The target was an ACT domain-containing protein from the Bacteroidota/Chlorobiota group. Its binding site spanned two β-strand segments, the neighbouring loops and one face of a helix.

Target sequence, possibly a single domain of the protein: MEKIKELFIVVENKPGSLGELLGHLAKEKINIEAIGLFQDLAKLSVSDIERATKALSAHKYEVETREVLRLELDNKPGTFAVIATRLANAGLNIDYFYGTVGKGQKSAAVIIDVADIDGAMSVLQGIEE

Starting minibinder, 84 residues: NPPPGARLLIVTIVIIRLDDDEVNVLVFIETDEETDFFATIIRAEDLDEFVNRIQDLGRADQELFGFDELEFVFEFYYAEDLNN

The two are predicted to dock like this:
């Protein structure tokens, strides 16, 4: 597990706005590992966060970078429930999560937004087989 | 049914009613190479608008990556009807 930076972007809630954002990143050949949506916000894990931030800022997007927790989890039922339970027992809540799994892969990349990342890493030590 | 060799993009939207005020929305975006996913809790009054944004994402992915077909699948549940 590791701390990574995610892009946190305000996107207009109108048809085509998301496609336009994604098109800017694709034009720069920036790979998007994972994407999550929350109302007027897009959250992205990307291969080159500096170039992505630069490109999106040049197109006048409101973009921030934030630290989040990235895990590699077994692609099995109940694995996420174990994580959520461990964090809850330590008084840590998961505010948001998103991720991706490759076809035929045994594990998924999961990105978790939690207030105390260092505390979460301590509680979850050894969870990644 | 898509033609043989067609690239299909499937967007599954799972909506779980938590109470009168909140819904949990889980989204799965399946391709021939991977499945992307995210989940969030939103206000029930924002659900239609959020579903429209998810559909816009599906269309954007279809256009950018050249998928031949785009399918939306909806599932609806009440949290009190779910076990564990």
């Amino acid at each position: 597990m590791e701390k990574i930076k995610e892009l946190f972007i305000v996107v207009e809630n109108k048809p085509g706005s998301l496609g336009e954002l994604l098109g800017h990143l694709a034009k720069e050949k920036i790979n998007i590992e994972a994407i999550g949506l929350f109302q007027d916000l897009a959250k992205l894990s990307v291969s080159d966060i500096e170039r992505a931030t630069k490109a999106l800022s040049a197109h006048k997007y409101e973009v921030e970078t934030r630290e989040v927790l990235r895990l590699e989890l077994d692609n099995k039922p109940g694995t996420f429930a174990v994580i959520a339970t461990r964090l809850a027992n330590a008084g840590l809540n998961i505010d948001y999560f998103y991720g991706t799994v490759g076809k035929g892969q045994k594990s998924a990349a999961v990105i978790i937004d939690v207030a105390d990342i260092d505390g979460a890493m301590s509680v979850l030590q050894g969870i990644e087989e | 049914n898509p033609p043989p060799g067609a690239r299909l993009l499937i967007v599954t939207i799972v909506i779980i009613r938590l109470d009168d005020d909140e819904v949990n929305v889980l989204v799965f975006i399946e391709t021939d190479e991977e499945t992307d996913f995210f989940a969030t809790i939103i206000r029930a009054e924002d659900l239609d608008e959020f579903v429209n944004r998810i559909q816009d994402l599906g269309r954007a992915d279809q256009e950018l990556f050249g998928f031949d077909e785009l399918e939306f699948v909806f599932e609806f549940y009440y949290a009190e009807d779910l076990n564990n």

The binder's strand 3 paired backbone to backbone with the target strand around F97 to V101, while its helix 1 lay across target L37, F38 and Q39 and reached target N13 and L22. Structures and outcomes were computed, not measured, with each effect reflecting how a structure prediction model rated the interface. Each round made one or more swaps in the incumbent, the best binder so far, and was judged against it.

Round 1 combined E34Q, A39S and T40Q on strand 3, and predicted binding was reduced. In the incumbent, binder A39 rested against target F97 and binder T40 against target F38, while binder E34 only grazed the site. The variant could not be placed reliably, so no single swap could be blamed, and all three were dropped.

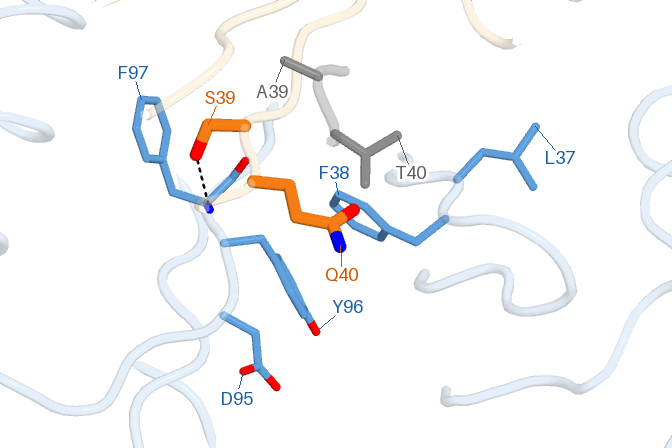
A39S and T40Q near target F38, D95 and F97, with old side chains in gray, new ones in orange and target residues in blue. Only one of the repeated predictions is pictured each time, with dashes for its possible hydrogen bonds; some don't hold up in repeat predictions, and the text doesn't count them.

Round 2 tried A39L alone, which scored below the incumbent. The alanine had combined a backbone hydrogen bond to target F97 with packing against that residue. Leucine's branched shape may have suited the spot poorly, although there was no dependable model of the complex to confirm this.

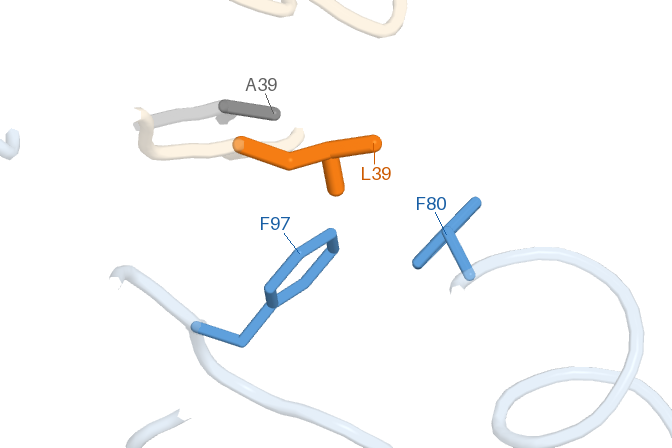
A39L beside target F80 and F97.

In round 3, F37W was predicted to be severely damaging. Binder F37, on strand 3, lay against target F97 through T100, A108 and V110, with its backbone bonded to target G99. The tryptophan variant had no trustworthy placement. A plausible inference is that a surface closely matched to a phenyl ring could not accommodate the larger indole.

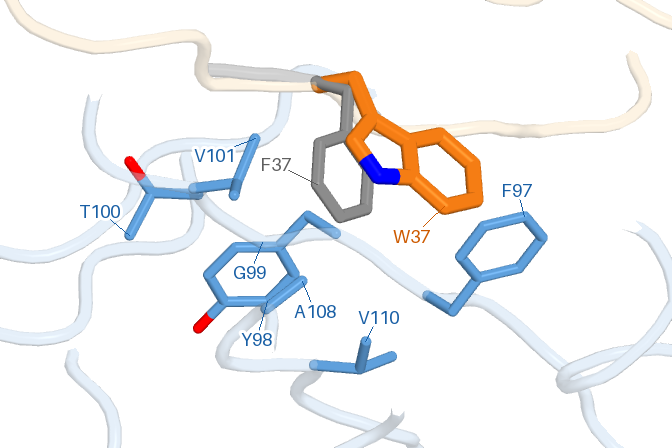
F37W, laid onto the earlier design's pose, among target F97 to V101, A108 and V110.

Round 4 made the swap F50Y in helix 1, and predicted binding was greatly improved. Tyrosine kept the phenylalanine's packing against target L37, F38 and Q39 and added a hydrogen bond to the backbone of target L37. The two side chains differ only by a hydroxyl, which probably found a polar partner without disturbing the ring's fit. This variant became the incumbent.

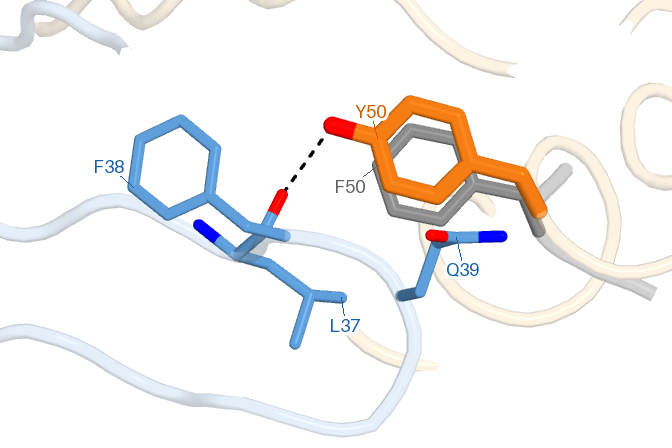
F50Y against target L37, F38 and Q39.

Round 5 tested T40Q by itself, and the swap was predicted to be harmful. In the new incumbent, binder T40 touched target F38 and hydrogen-bonded to the backbone of target D95. Glutamine preserved the packing but lost the bond, perhaps because its polar group sits farther from the main chain than threonine's hydroxyl. Threonine stayed.

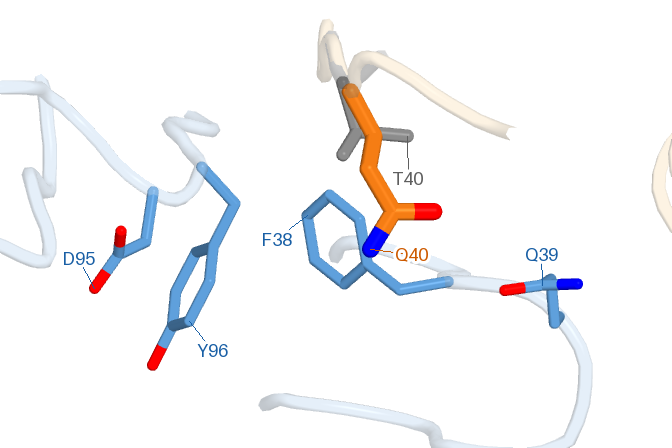
T40Q near target F38, Q39, D95 and Y96.

The helix 1 swap R53Y, in round 6, scored far below the incumbent. Arginine had leaned on target N13 and hydrogen-bonded to the backbone of target V11. With tyrosine, no convincing binding arrangement emerged. A broad, rigid ring may have been unable to follow the path of a slender, flexible chain beside this target loop.

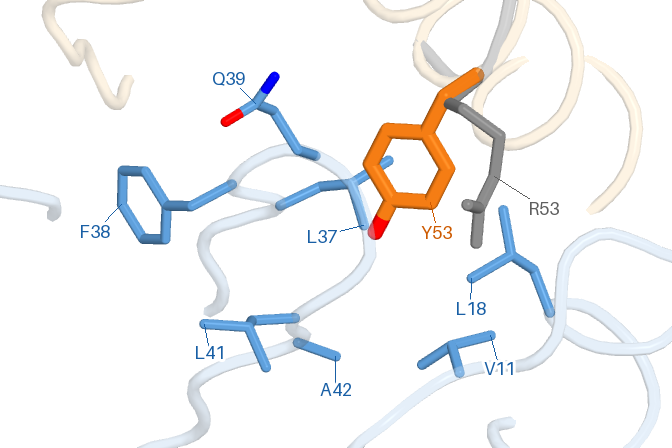
R53Y, superimposed on the earlier design's pose, with target V11, L18, L37 and Q39.

Round 7 introduced D36F on strand 3, which was predicted to be advantageous. The aspartate's hydrogen bond to target T100 gave way to ring packing against target A34, I35 and T100, and binder E34 also settled against target T100. By spanning both target strand segments, phenylalanine probably buried enough surface to outweigh the lost bond. It was carried forward alongside binder Y50.

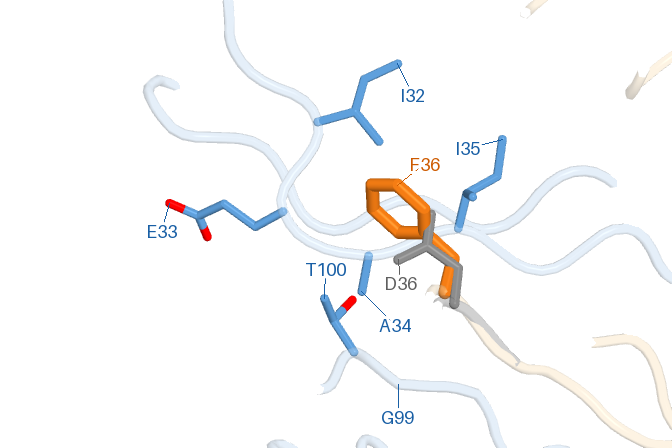
D36F with target I32 to I35, G99 and T100.

Round 8 brought together F37A, I54V and D61E, and predicted binding was sharply reduced. Alanine retained the backbone bond to target G99 but gave up all the ring's packing, including that against target F97, A108 and V110. On helix 1, binder positions 54 and 61 only brushed target L37 and L22, respectively, both before and after. The missing ring was therefore the likeliest cause, though the round did not isolate it.

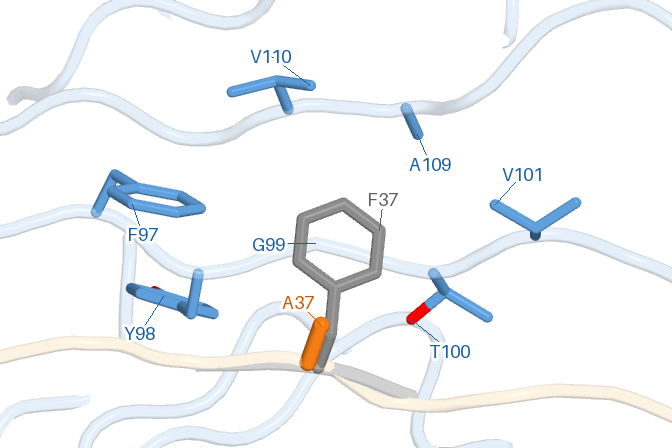
F37A facing target F97 to V101, A109 and V110.

E34R, in round 9, was predicted to be tolerated, with no real gain. On strand 3, glutamate had packed against target T100. Arginine hydrogen-bonded to that residue and touched target V101 and G102, while the backbone of binder T35 also gained a bond to target T100. The contacts did not explain why these additions brought no benefit, and the incumbent kept its glutamate.

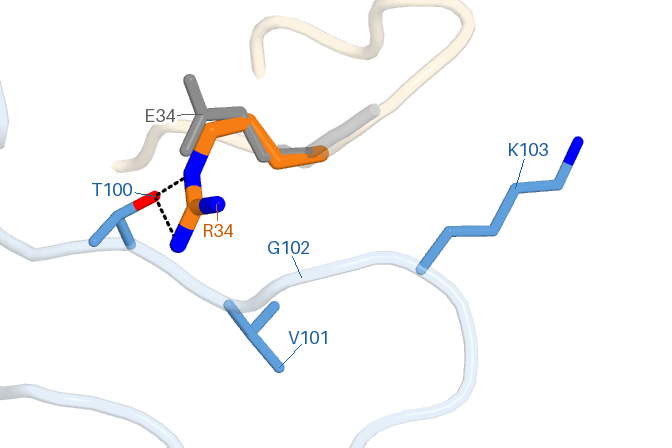
E34R alongside target T100 to K103.

Round 10 combined E33W, A39W and L64R, and the variant scored above the incumbent. Binder W39 spread over target I94, D95, Y96 and F97 and made a backbone bond to target F97, which the incumbent's alanine had merely touched. Binder loop position 33 kept its backbone bond to target K103, while position 64 on helix 1 held on to target L22 but lost target G23. Elsewhere, binder L26 met target F97, binder E34 and T35 bonded to target T100, and binder F36 withdrew from target A34 and I35.

All three swaps were kept. A39W was the most plausible contributor, though it was never tested alone. Set beside A39L, it suggested that shape mattered more than size here, since a flat indole can lie along a surface that a branched chain fits awkwardly.

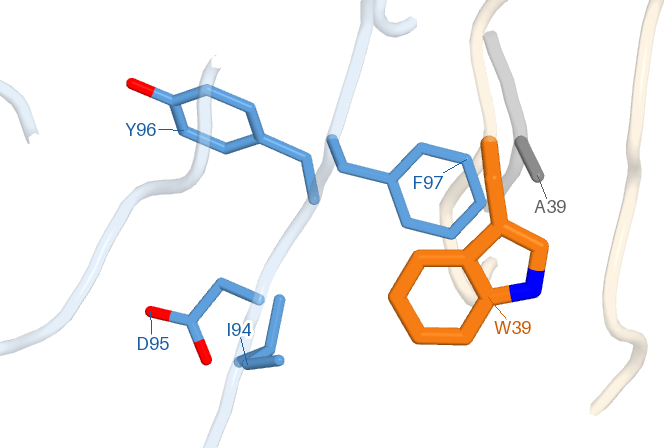
A39W next to target I94, D95, Y96 and F97.

In round 11, L26F, E49D and R64G were together predicted to be very harmful. On strand 2, phenylalanine scarcely reached target F97, where leucine had packed. On helix 1, the shorter aspartate lost glutamate's hydrogen bond to target N13, and glycine, which also tends to destabilize helices, lost the contact with target L22. Binder F36 regained target A34 and I35, but bonds from binder E34 and T35 to target T100 and from binder R53 to target V11 disappeared. Any of these losses could have contributed, and the set was discarded.

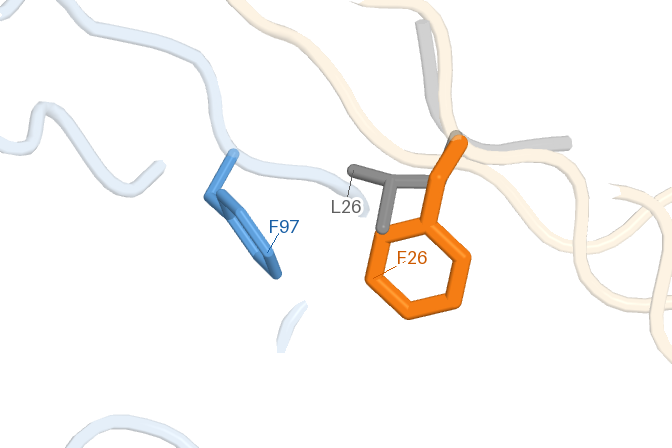
L26F beside target F97.

Round 12 applied F38I, D46E and I54E, and scored far below the incumbent. The binder's F38, on strand 3, had covered target G36, L37, F38 and Y98, whereas binder D46 and I54 on helix 1 hardly met the target. Losing the ring was a reasonable suspect, as was bringing a charge near the nonpolar target L37. With no reliable structure and no separate tests, the cause remained open.

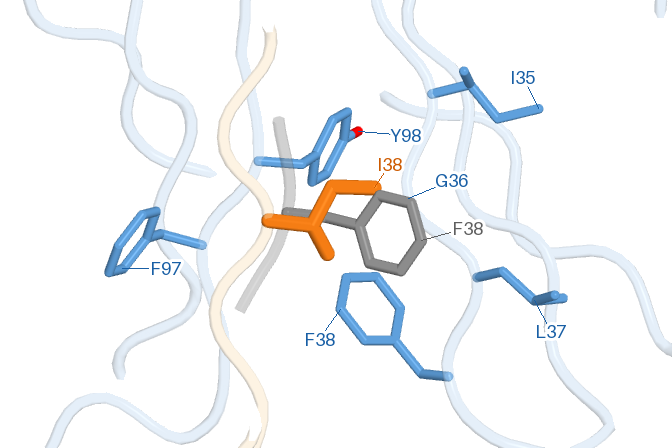
F38I, overlaid on the earlier design's pose, among target I35 to F38, F97 and Y98.

With T40K in round 13, predicted binding was greatly reduced. Threonine had still been touching target F38 and bonding to the backbone of target D95, and the lysine variant could not be positioned with confidence. Together with T40Q, this suggested that the position suited a short, β-branched residue with a hydroxyl better than a long polar one.

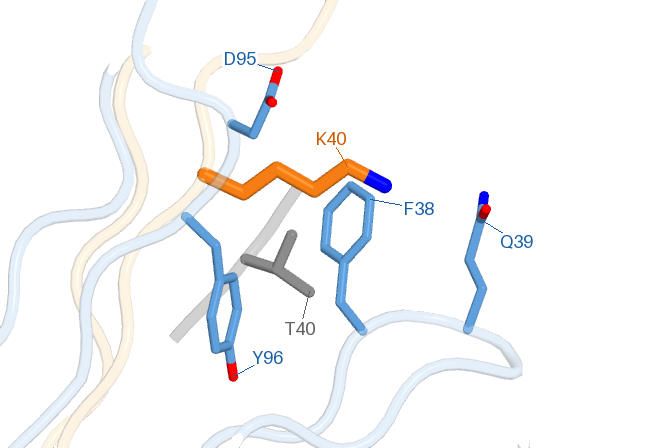
T40K with target F38, Q39, D95 and Y96.

Round 14 made the swaps W33E, D61L and R64V, a set predicted to be helpful. Binder L61 packed against target L22, which aspartate had only skimmed, and binder V64 touched target G19, L22 and G23, where arginine had reached only L22. Restoring glutamate at binder position 33 left the backbone bond to target K103 intact. Binder F36 gained contact with target I32, E33 and A34, although bonds from binder E34 and T35 to target T100 and from binder R53 to target Q39 were lost. Better nonpolar coverage of the target helix was a likely explanation, but the credit belonged to the set, which formed the new incumbent.

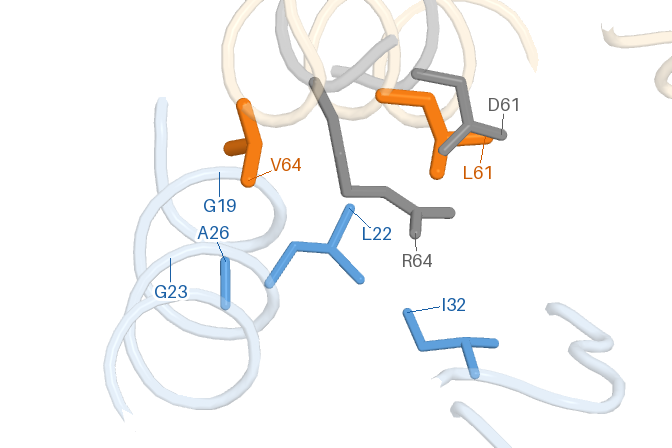
R64V and D61L facing target G19, L22, G23, A26 and I32.

Round 15 tried E34V, and predicted binding was essentially unchanged. Valine kept the contact with target T100 and added one with target G102. Acidic, basic and nonpolar residues had now fared alike here, implying that this side chain contributed little. The swap was not adopted.

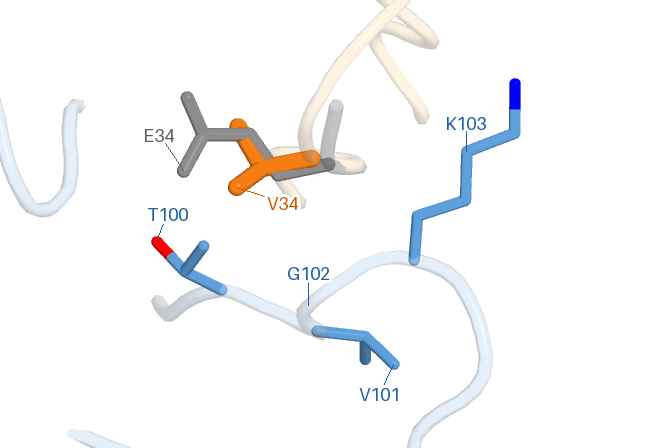
E34V alongside target T100, V101, G102 and K103.

In round 16, R53M was predicted to be harmless, scoring about level with the incumbent. Methionine gave up arginine's hydrogen bonds to the backbone of target V11 and E12 but stayed against target N13, and both it and binder I42 picked up contact with target Q39. Either the bonds mattered little or the new packing offset them. In light of R53Y, a flexible, unbranched shape seemed more important than charge. The incumbent retained arginine.

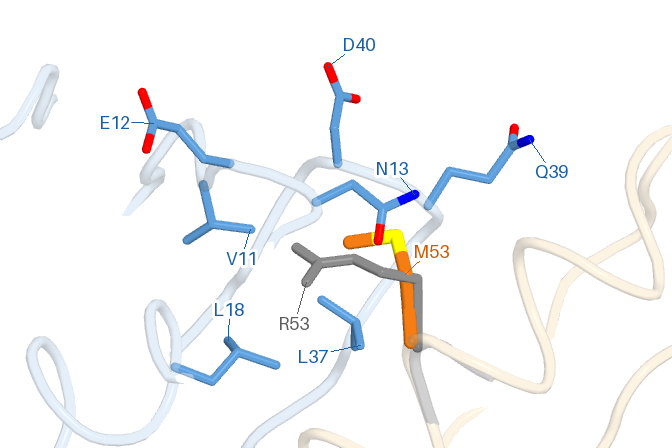
R53M near target V11, E12, N13 and Q39.

The best design overall was the round 14 variant, which scored far above the start and had a confidently predicted interface. It differed from the start by D36F, A39W, F50Y, D61L and L64V.

Its sequence: NPPPGARLLIVTIVIIRLDDDEVNVLVFIETDEETFFFWTIIRAEDLDEYVNRIQDLGRALQEVFGFDELEFVFEFYYAEDLNN

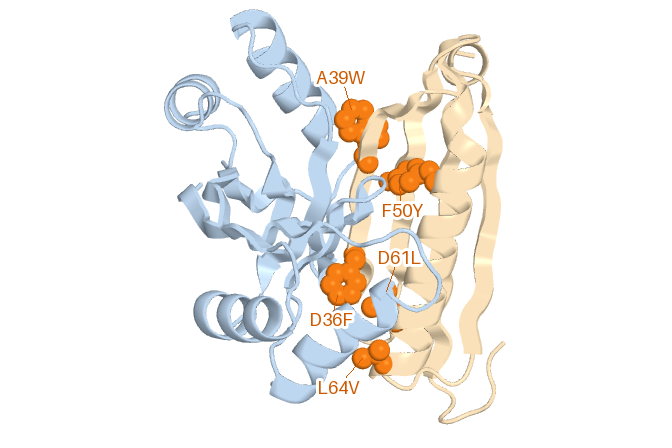
The whole final complex, with the target in pale blue, the binder in pale orange and side chains that differ from the start as orange spheres.

Taken together, the predictions favored a binder whose strand 3 paired with the backbone of target F97, G99 and V101 and carried a run of aromatic side chains. These were binder F36 toward target I32 to I35, binder F37 against target F97 to T100, A108 and V110, binder F38 over target L37 and Y98, and binder W39 along target I94 to F97. Next to them, binder position 40 did best with threonine, within bonding reach of the target D95 backbone. On helix 1, the favored residues were tyrosine at 50 bonding to the target L37 backbone, a long flexible chain at 53 and probably glutamate at 49 beside target N13, and aliphatic side chains at 61 and 64 around target L22. The support for the residues favored at binder positions 38, 39, 49, 61 and 64 came from combined swaps and was less certain.

Binder position 34 accepted varied chemistry, and position 33 made its contact through the backbone. The predictions argued against enlarging or removing the ring at binder position 37, and against leucine at 39, long polar side chains at 40 and tyrosine at 53.